# Mutating a minibinder against a Myxococcus immunity protein

The target was the Immunity protein 30 domain-containing protein from Myxococcus.

Target sequence: MELRRELEFYSKLSTPSDVEAFSRVLGRMASSKDRKYIPVMLSYLDDNTEHGDLMKEIIGMSESFGADDYVSTVVDMTGTLQDRAWDWLEIIHYRIFNSDELTTVYKDALAGHAEEAAVRGYLKEFLNGNPEKREHVEFVLAD

Starting binder sequence: ISDVPTGEEEAVVNKAYNKLKDKLKAKGYSREEQVLKIADMVMLYLGEGQEYLPKEAKAVEKAYNQ

Computed backbone of the complex, before any changes:
């Protein structure tokens, strides 16, 4: 709870000091190993930011959690992030599909998910833009 | 062998280059800074370490020279 509010406090990124503090709070969230912080961190992804280095940190810190916790949160948020963070979402999925383990976790998390049809639609768009990941994407989409 | 990108690496270089080249140029970044920023995005796609990968920067330079 305190970490969530600290992150929000610095999230305007108005000064170099704010950027540094934001980064330190991300590190504390990751070190806590509390999965509730994954969606909090990912919610700050933004394609229009001048602070791409912080976006990289958000992704890296989120990935530092367990595979099930990270991937299930990505599936939960794929619909929410499409408008604001389309490019970062593509990078997140690309990185998941670099790993056979994470790809399998993704398939399992998607099956029966409340937004399954919407996420499947996203994955087809992802495949159109990233045909080199065909084998991994088709594995997830296969019944 | 070591300096030749795979087909996937080539696809990622082209993707990152096409996404960023116009935006970075419009912001007035030098050619060298543009190459480094695009290479950083390439490394993000590839999932290779937090360490820089010099071959990615070379591949981005190649895209500019074509």
């Amino acid at each position: 709870m305190e970490l969530r509010r600290e992150l929000e406090f610095y999230s305007k990124l108005s000064t170099p000091s704010d950027v540094e503090a934001f980064s330190r709070v991300l590190g504390r969230m990751a070190s806590s190993k509390d999965r509730k912080y994954i969606p909090v961190m990912l919610s700050y992804l933004d394609d229009n930011t001048e602070h791409g280095d912080l976006m990289k940190e958000i992704i890296g810190m989120s990935e530092s959690f367990g595979a099930d916790d990270y991937v299930s949160t990505v599936v939960d948020m794929t619909g929410t992030l499409q408008d604001r963070a389309w490019d970062w979402l593509e990078i997140i999925h690309y990185r998941i599909f670099n790993s056979d383990e994470l790809t399998t976790v993704y398939k399992d998390a998607l099956a029966g998910h409340a937004e399954e049809a919407a996420v499947r639609g996203y994955l087809k768009e992802f495949l159109n833009g990233n045909p080199e990941k065909r084998e991994h994407v088709e594995f997830v989409l296969a019944d | 062998i070591s300096d030749v990108p795979t087909g996937e690496e080539e696809a990622v270089v082209n993707k990152a280059y096409n996404k960023l080249k116009d935006k970075l140029k419009a912001k007035g970044y030098s050619r060298e800074e543009q190459v480094l920023k695009i290479a950083d995005m390439v490394m993000l796609y590839l999932g290779e370490g937090q360490e820089y990968l010099p071959k990615e920067a070379k591949a981005v330079e190649k895209a500019y020279n074509q």

All structures and changes in binding described here came from prediction, and none was measured.

## Contacts along helices 1 and 2

Trial 1 made the binder mutations E8L, K27R and L46M, and predicted affinity was lower. Binder E8 had rested against target Y94 and formed a salt bridge with target K133, whereas leucine only lay against target E132. Arginine at 27 reached the backbone of target T49 but gave up the salt bridge to target E50. Losing these charge pairs may explain the decline. The starting design remained the parent sequence, the best so far and the basis for the next trial.

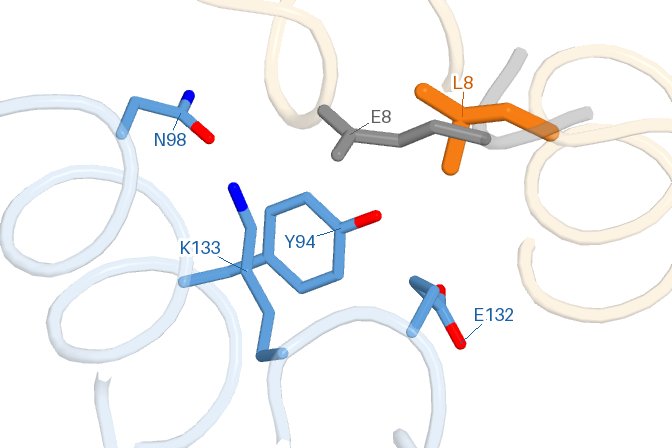
E8L, with the old side chain in gray, the new one in orange, and target Y94, N98, E132 and K133 in blue. In every panel, a dashed line is a polar contact in that particular model; the text follows the consensus of the predictions, so the two can differ.

With A16V and L44A, trial 2 was expected to give a much stronger binder, and both mutations were carried forward. Position 16 had no steady target contact before or after. Alanine at 44 kept leucine's packing against target K56 and I91 and its backbone hydrogen bond to target R95. Binder M41 settled against target W88, while binder K15 lost its bond to the backbone of target G129. A smaller residue may have let helix 2 seat better, though neither mutation was tested alone.

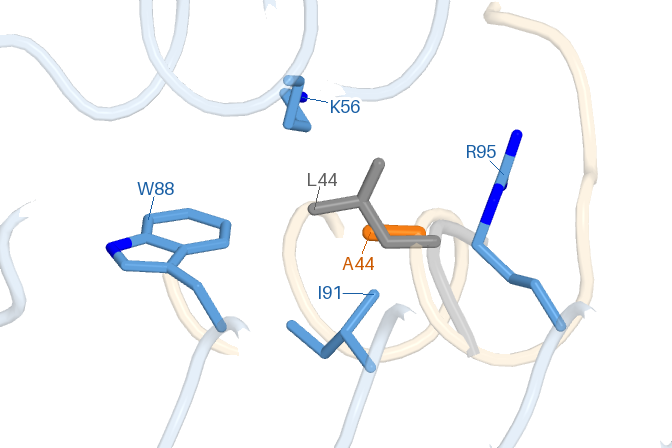
L44A among target K56, W88, I91 and R95.

Trial 3 paired K15H with L46A and was predicted to be very harmful. Binder K15 had hydrogen-bonded to target N130 and formed a salt bridge with target E132. Histidine, shorter and mostly neutral, bonded instead to target E90 and the backbone of target G129. Position 46 only grazed target N98 either way, making the lost lysine the likelier cause.

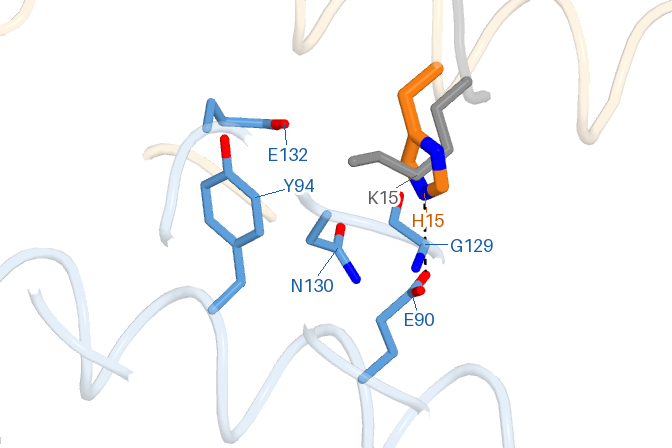
K15H near target E90, G129, N130 and E132.

In trial 4, K27Q, D40E and L46F made the design less likely to bind, by the model. Glutamine at 27 lost the salt bridge to target E50. Glutamate at 40 lost aspartate's bridge to target K56 yet stayed near the negative target D53. Phenylalanine at 46 leaned on target Y94, which binder E8 no longer packed against, and apparently did not compensate.

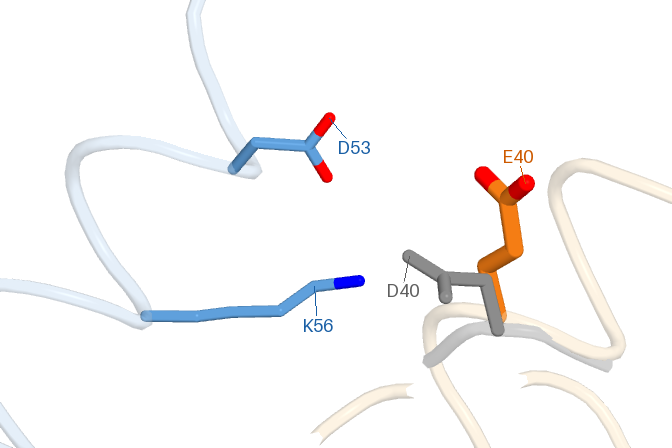
D40E beside target D53 and K56.

Predicted affinity was far lower in trial 5, which combined K19R and D40Q. Binder K19 had bridged target D87 and E90, but arginine paired only with the latter. Glutamine at 40 removed the like charge beside target D53, yet reduced the salt bridge with target K56 to a faint contact. Either loss could have contributed.

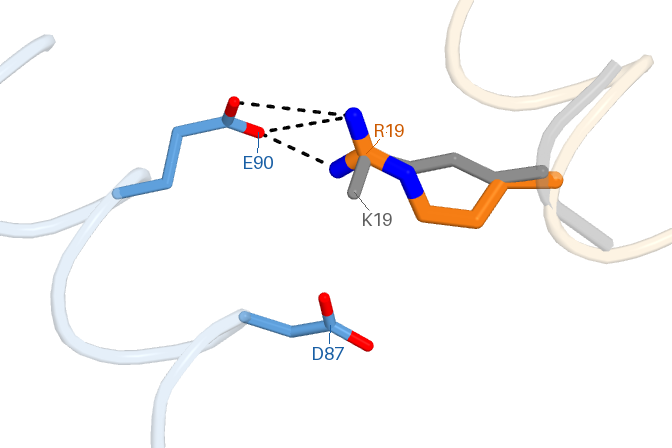
K19R facing target D87 and E90.

Trial 6 introduced K15H and A44F, which were expected to hurt greatly. Histidine again traded target N130 and E132 for target E90 and G129. Phenylalanine extended the packing at 44 to target I59 and R95 without rescuing the design. Since K15H had already featured in a large decline, the effect of the added bulk was unclear.

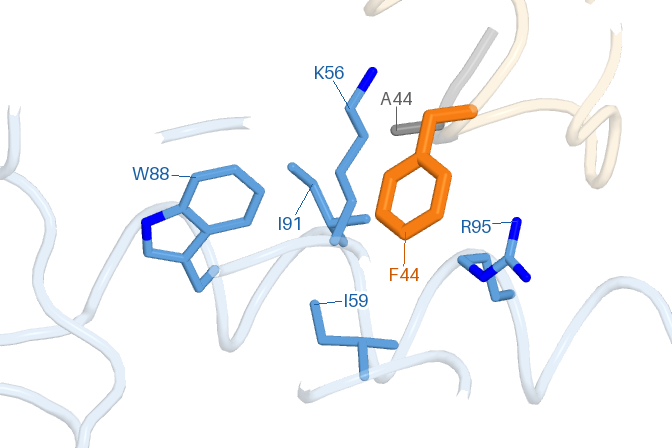
A44F among target K56, I59, W88, I91 and R95.

A11E, K15R and K19L, in trial 7, left the design much less likely to bind, by the model. The binder could not be placed reliably, so its new contacts were unknown. In the parent sequence, A11 lay against target E132, which a glutamate might repel. Leucine at 19 also had no charge with which to hold target D87 and E90.

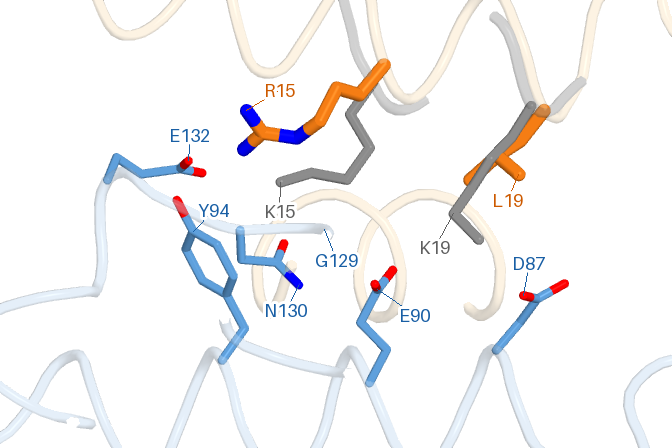
K15R and K19L laid onto the parent's pose, near target D87, E90, N130 and E132.

## Around target Y94, W88 and K56

Trial 8 tested E8Q, Y45H and G47D, and a far weaker binder was expected. No dependable binding arrangement emerged. Binder Y45 had covered target E90, I91 and Y94 and hydrogen-bonded to the first, a role the smaller histidine might fill poorly. Glutamine at 8 also lacked the charge that paired with target K133, and aspartate may have strained a loop that had contained glycine.

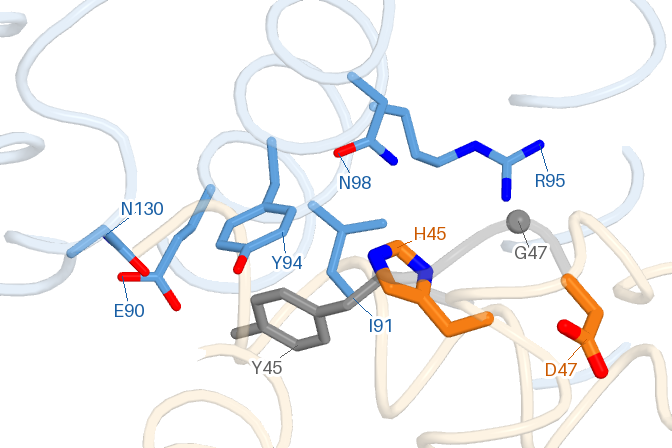
Y45H and G47D laid onto the parent's pose, near target E90, I91, Y94, R95 and N98.

For trial 9, with E8N, M41K and L46N, predicted affinity dropped sharply. Asparagine at 8 lost target Y94 and K133 and rested on target E132. Lysine at 41 kept methionine's packing against target W88 and I91 and added a salt bridge to target D87. The losses at 8, or the cost of partly burying a charge, may have outweighed that gain.

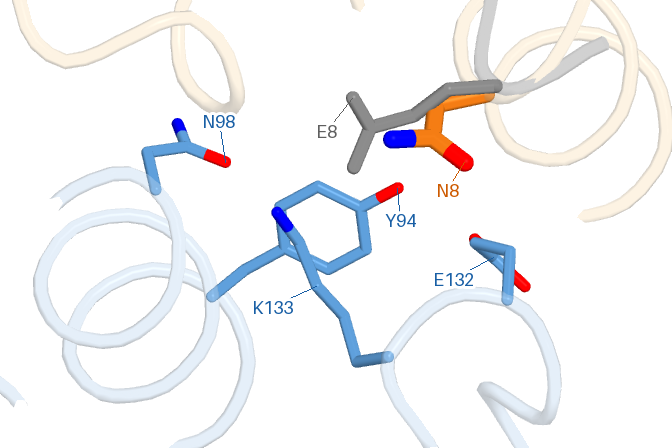
E8N near target Y94, N98, E132 and K133.

Trial 10 brought in L20Q, D40S and Q50E, which were predicted to be helpful and joined the parent sequence. Glutamine at 20 hydrogen-bonded to target D87, where leucine had made no lasting contact. Serine at 40 gave up a salt bridge but hydrogen-bonded to target D53 and K56, plausibly relieving repulsion while engaging both charges. The binder's new E50 only brushed target K56, and binder Y29 gained a hydrogen bond to the target's own E50. The benefit could not be assigned to one mutation.

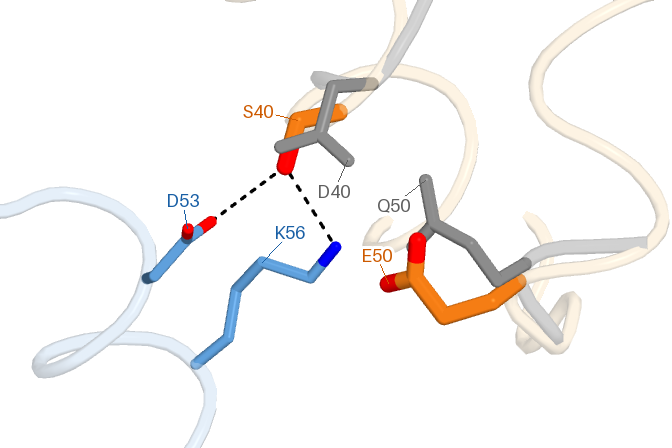
D40S and Q50E beside target D53 and K56.

## The target loop from N130 to K133

K15R, M43L and Y64F were predicted to be harmless in trial 11, but brought no gain and were not kept. Arginine preserved lysine's contacts with target N130 and E132 and added a bond to the backbone of target G129. Position 43 stayed marginal and 64 made no steady contact. This tolerance suggested that A11E or K19L, more than K15R, lay behind the result of trial 7.

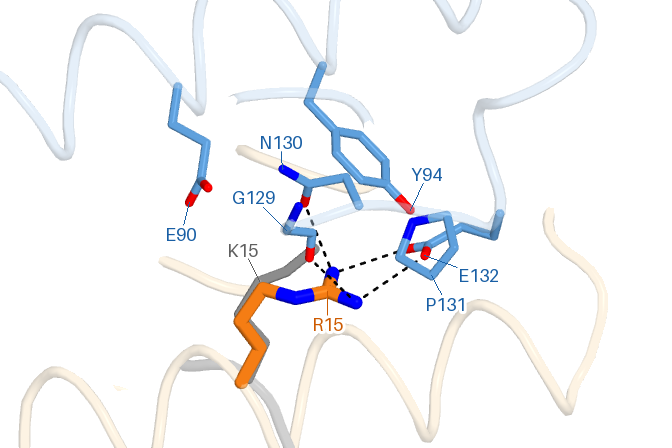
K15R near target E90, G129, N130 and E132.

Trial 12 made E8K, L46A and E50Q, and the variant was expected to be a much weaker binder. Reversing the charge at 8 removed the contacts with target Y94 and K133, leaving a glancing touch on target E132. Binder positions 46 and 50 had little contact to lose, so E8K was the likeliest cause.

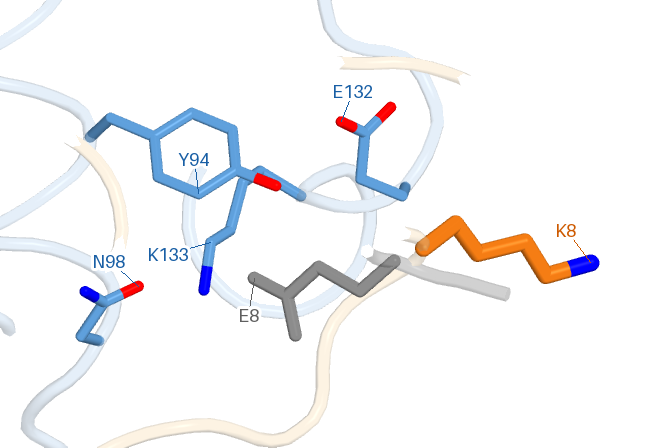
E8K near target Y94, N98, E132 and K133.

## Around target E50, D87 and I91

In trial 13, K27Y and Y29N were expected to hurt. Binder K27 had formed a salt bridge with target E50 and a hydrogen bond to the backbone of target N48, while tyrosine merely lay against target T49 and E50. Asparagine at 29 lost its predecessor's bond to that same glutamate. Packing seemed a poor substitute for polar contacts on this acidic loop.

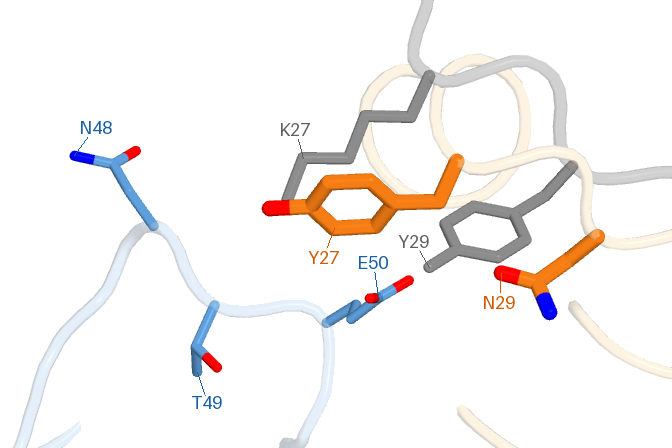
K27Y and Y29N beside target N48, T49 and E50.

Trial 14 combined Q20K, K37F and L46H, and predicted affinity was lower. Lysine at 20 turned the hydrogen bond with target D87 into a salt bridge, while position 37 lost a faint contact with target E50. Elsewhere, binder E8 left target Y94, and binder K15 switched its bridge from target E132 to target E90. Similar shifts accompanied L46F in trial 4, so a ring at 46 may disturb helix 1.

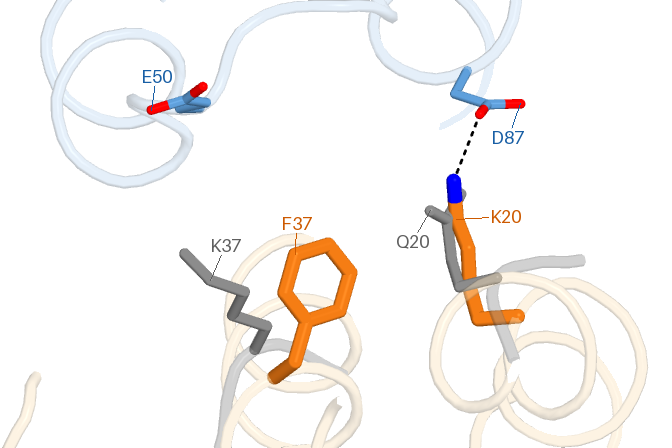
Q20K and K37F with target E50 and D87.

With K27N and Y45V, the design in trial 15 was less likely to bind, by the model. Asparagine no longer reached target N48 or E50. Valine still met target I91 and Y94 and kept the backbone bond to target N98, but lost target E90. Binder Q20 and Y29 also lost their hydrogen bonds, suggesting a wider loosening.

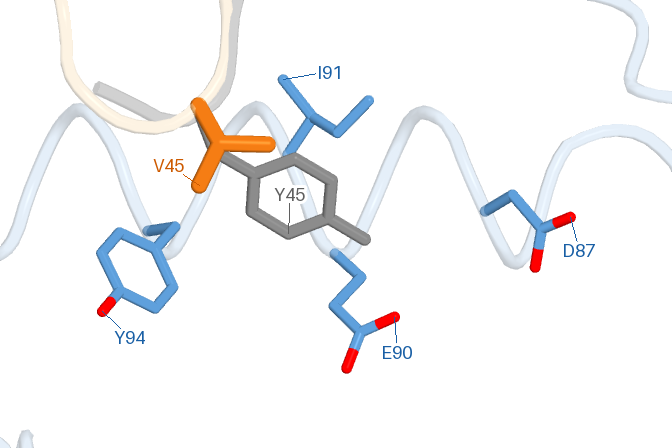
Y45V facing target D87, E90, I91 and Y94.

Trial 16 tried K27R, M41R and A44E, a set predicted to be very harmful. Glutamate at 44 gained salt bridges to target K56 and R95, and arginine at 41 pressed more closely on target W88 and I91. However, arginine at 27 lost hold of the target, and binder E8, Q20 and Y29 lost hydrogen bonds. Crowding charges against a hydrophobic patch may have cost more than the new bridges returned.

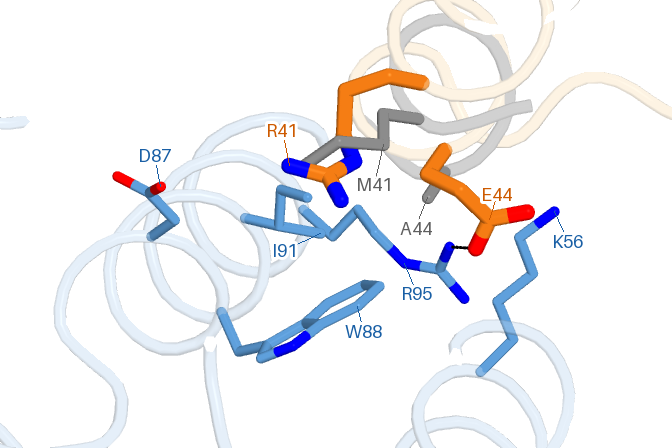
A44E and M41R among target K56, D87, W88, I91 and R95.

## Between target E90 and E132

D3E and K19R left predicted affinity about unchanged in trial 17, and the parent sequence stood. Position 3 had no steady target contact in either form. Arginine at 19 again kept target E90 and lost target D87. That pointed to D40Q as the main problem in trial 5, although the parent sequences differed.

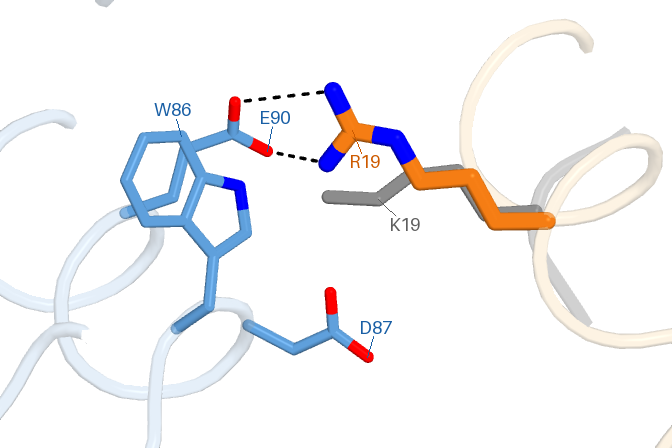
K19R near target W86, D87 and E90.

Trial 18 paired K15Y with K23E and was expected to hurt badly. The complex was too uncertain for contacts to be read. Tyrosine could not have reproduced lysine's salt bridge to target E132, and glutamate at 23 might have been repelled by target D47, which the original lysine had just reached.

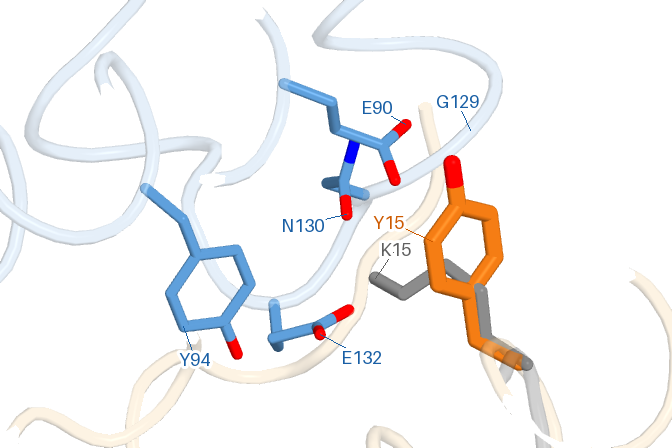
K15Y laid onto the parent's pose, near target E90, Y94, N130 and E132.

In trial 19, K15L, Y45K and E50M gave a far lower predicted affinity. The binder adopted a different pose, with leucine at 15 making no steady contact. Lysine at 45 left target E90 and I91 and took over target N130 and E132, while methionine at 50 lay against target K56, I59 and R95. Removing binder K15 and Y45 together probably undid the original alignment.

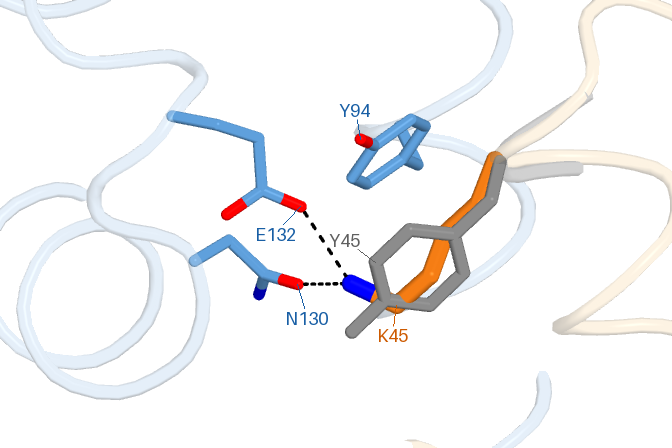
Y45K, with the old binder laid onto the new pose, near target Y94, N130 and E132.

## The whole interface

The best design came from trial 10. It carried A16V, L20Q, D40S, L44A and Q50E, had a confidently modelled interface, and was expected to be a much stronger binder than the starting design.

Final binder sequence: ISDVPTGEEEAVVNKVYNKQKDKLKAKGYSREEQVLKIASMVMAYLGEGEEYLPKEAKAVEKAYNQ

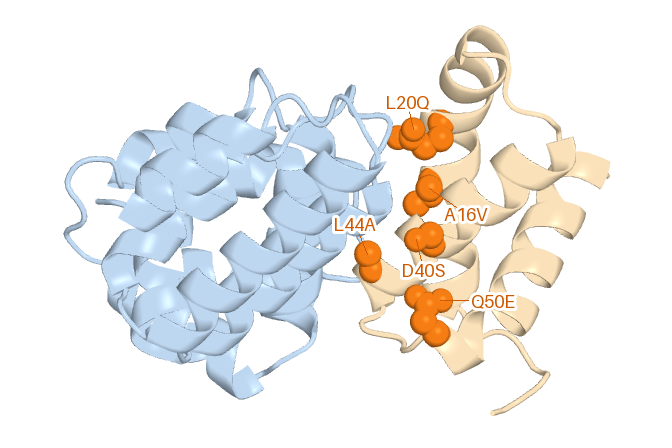
The final complex, with the target in pale blue, the binder in pale orange, and side chains that differ from the start as orange spheres.

Along helix 1, the predictions favored charges complementary to the target's: glutamate at 8 for target Y94 and K133, lysine or arginine at 15 for target N130 and E132, either of those at 19 for target E90, and lysine at 27 for target E50. Binder V12 added packing on target Y94, and binder Q20 and Y29 added hydrogen bonds to target D87 and E50, respectively.

On helix 2, they favored a small polar serine at 40 between target D53 and K56, an uncharged methionine at 41, a compact alanine at 44, and tyrosine at 45 across target E90, I91 and Y94.

Because mutations came in groups, these preferences remained inferences. The predictions argued against removing the charges at 8, 15 or 27, adding charges at 41 or 44, placing a ring at 46, or replacing binder Y45. New salt bridges did not pay when established contacts were lost alongside them.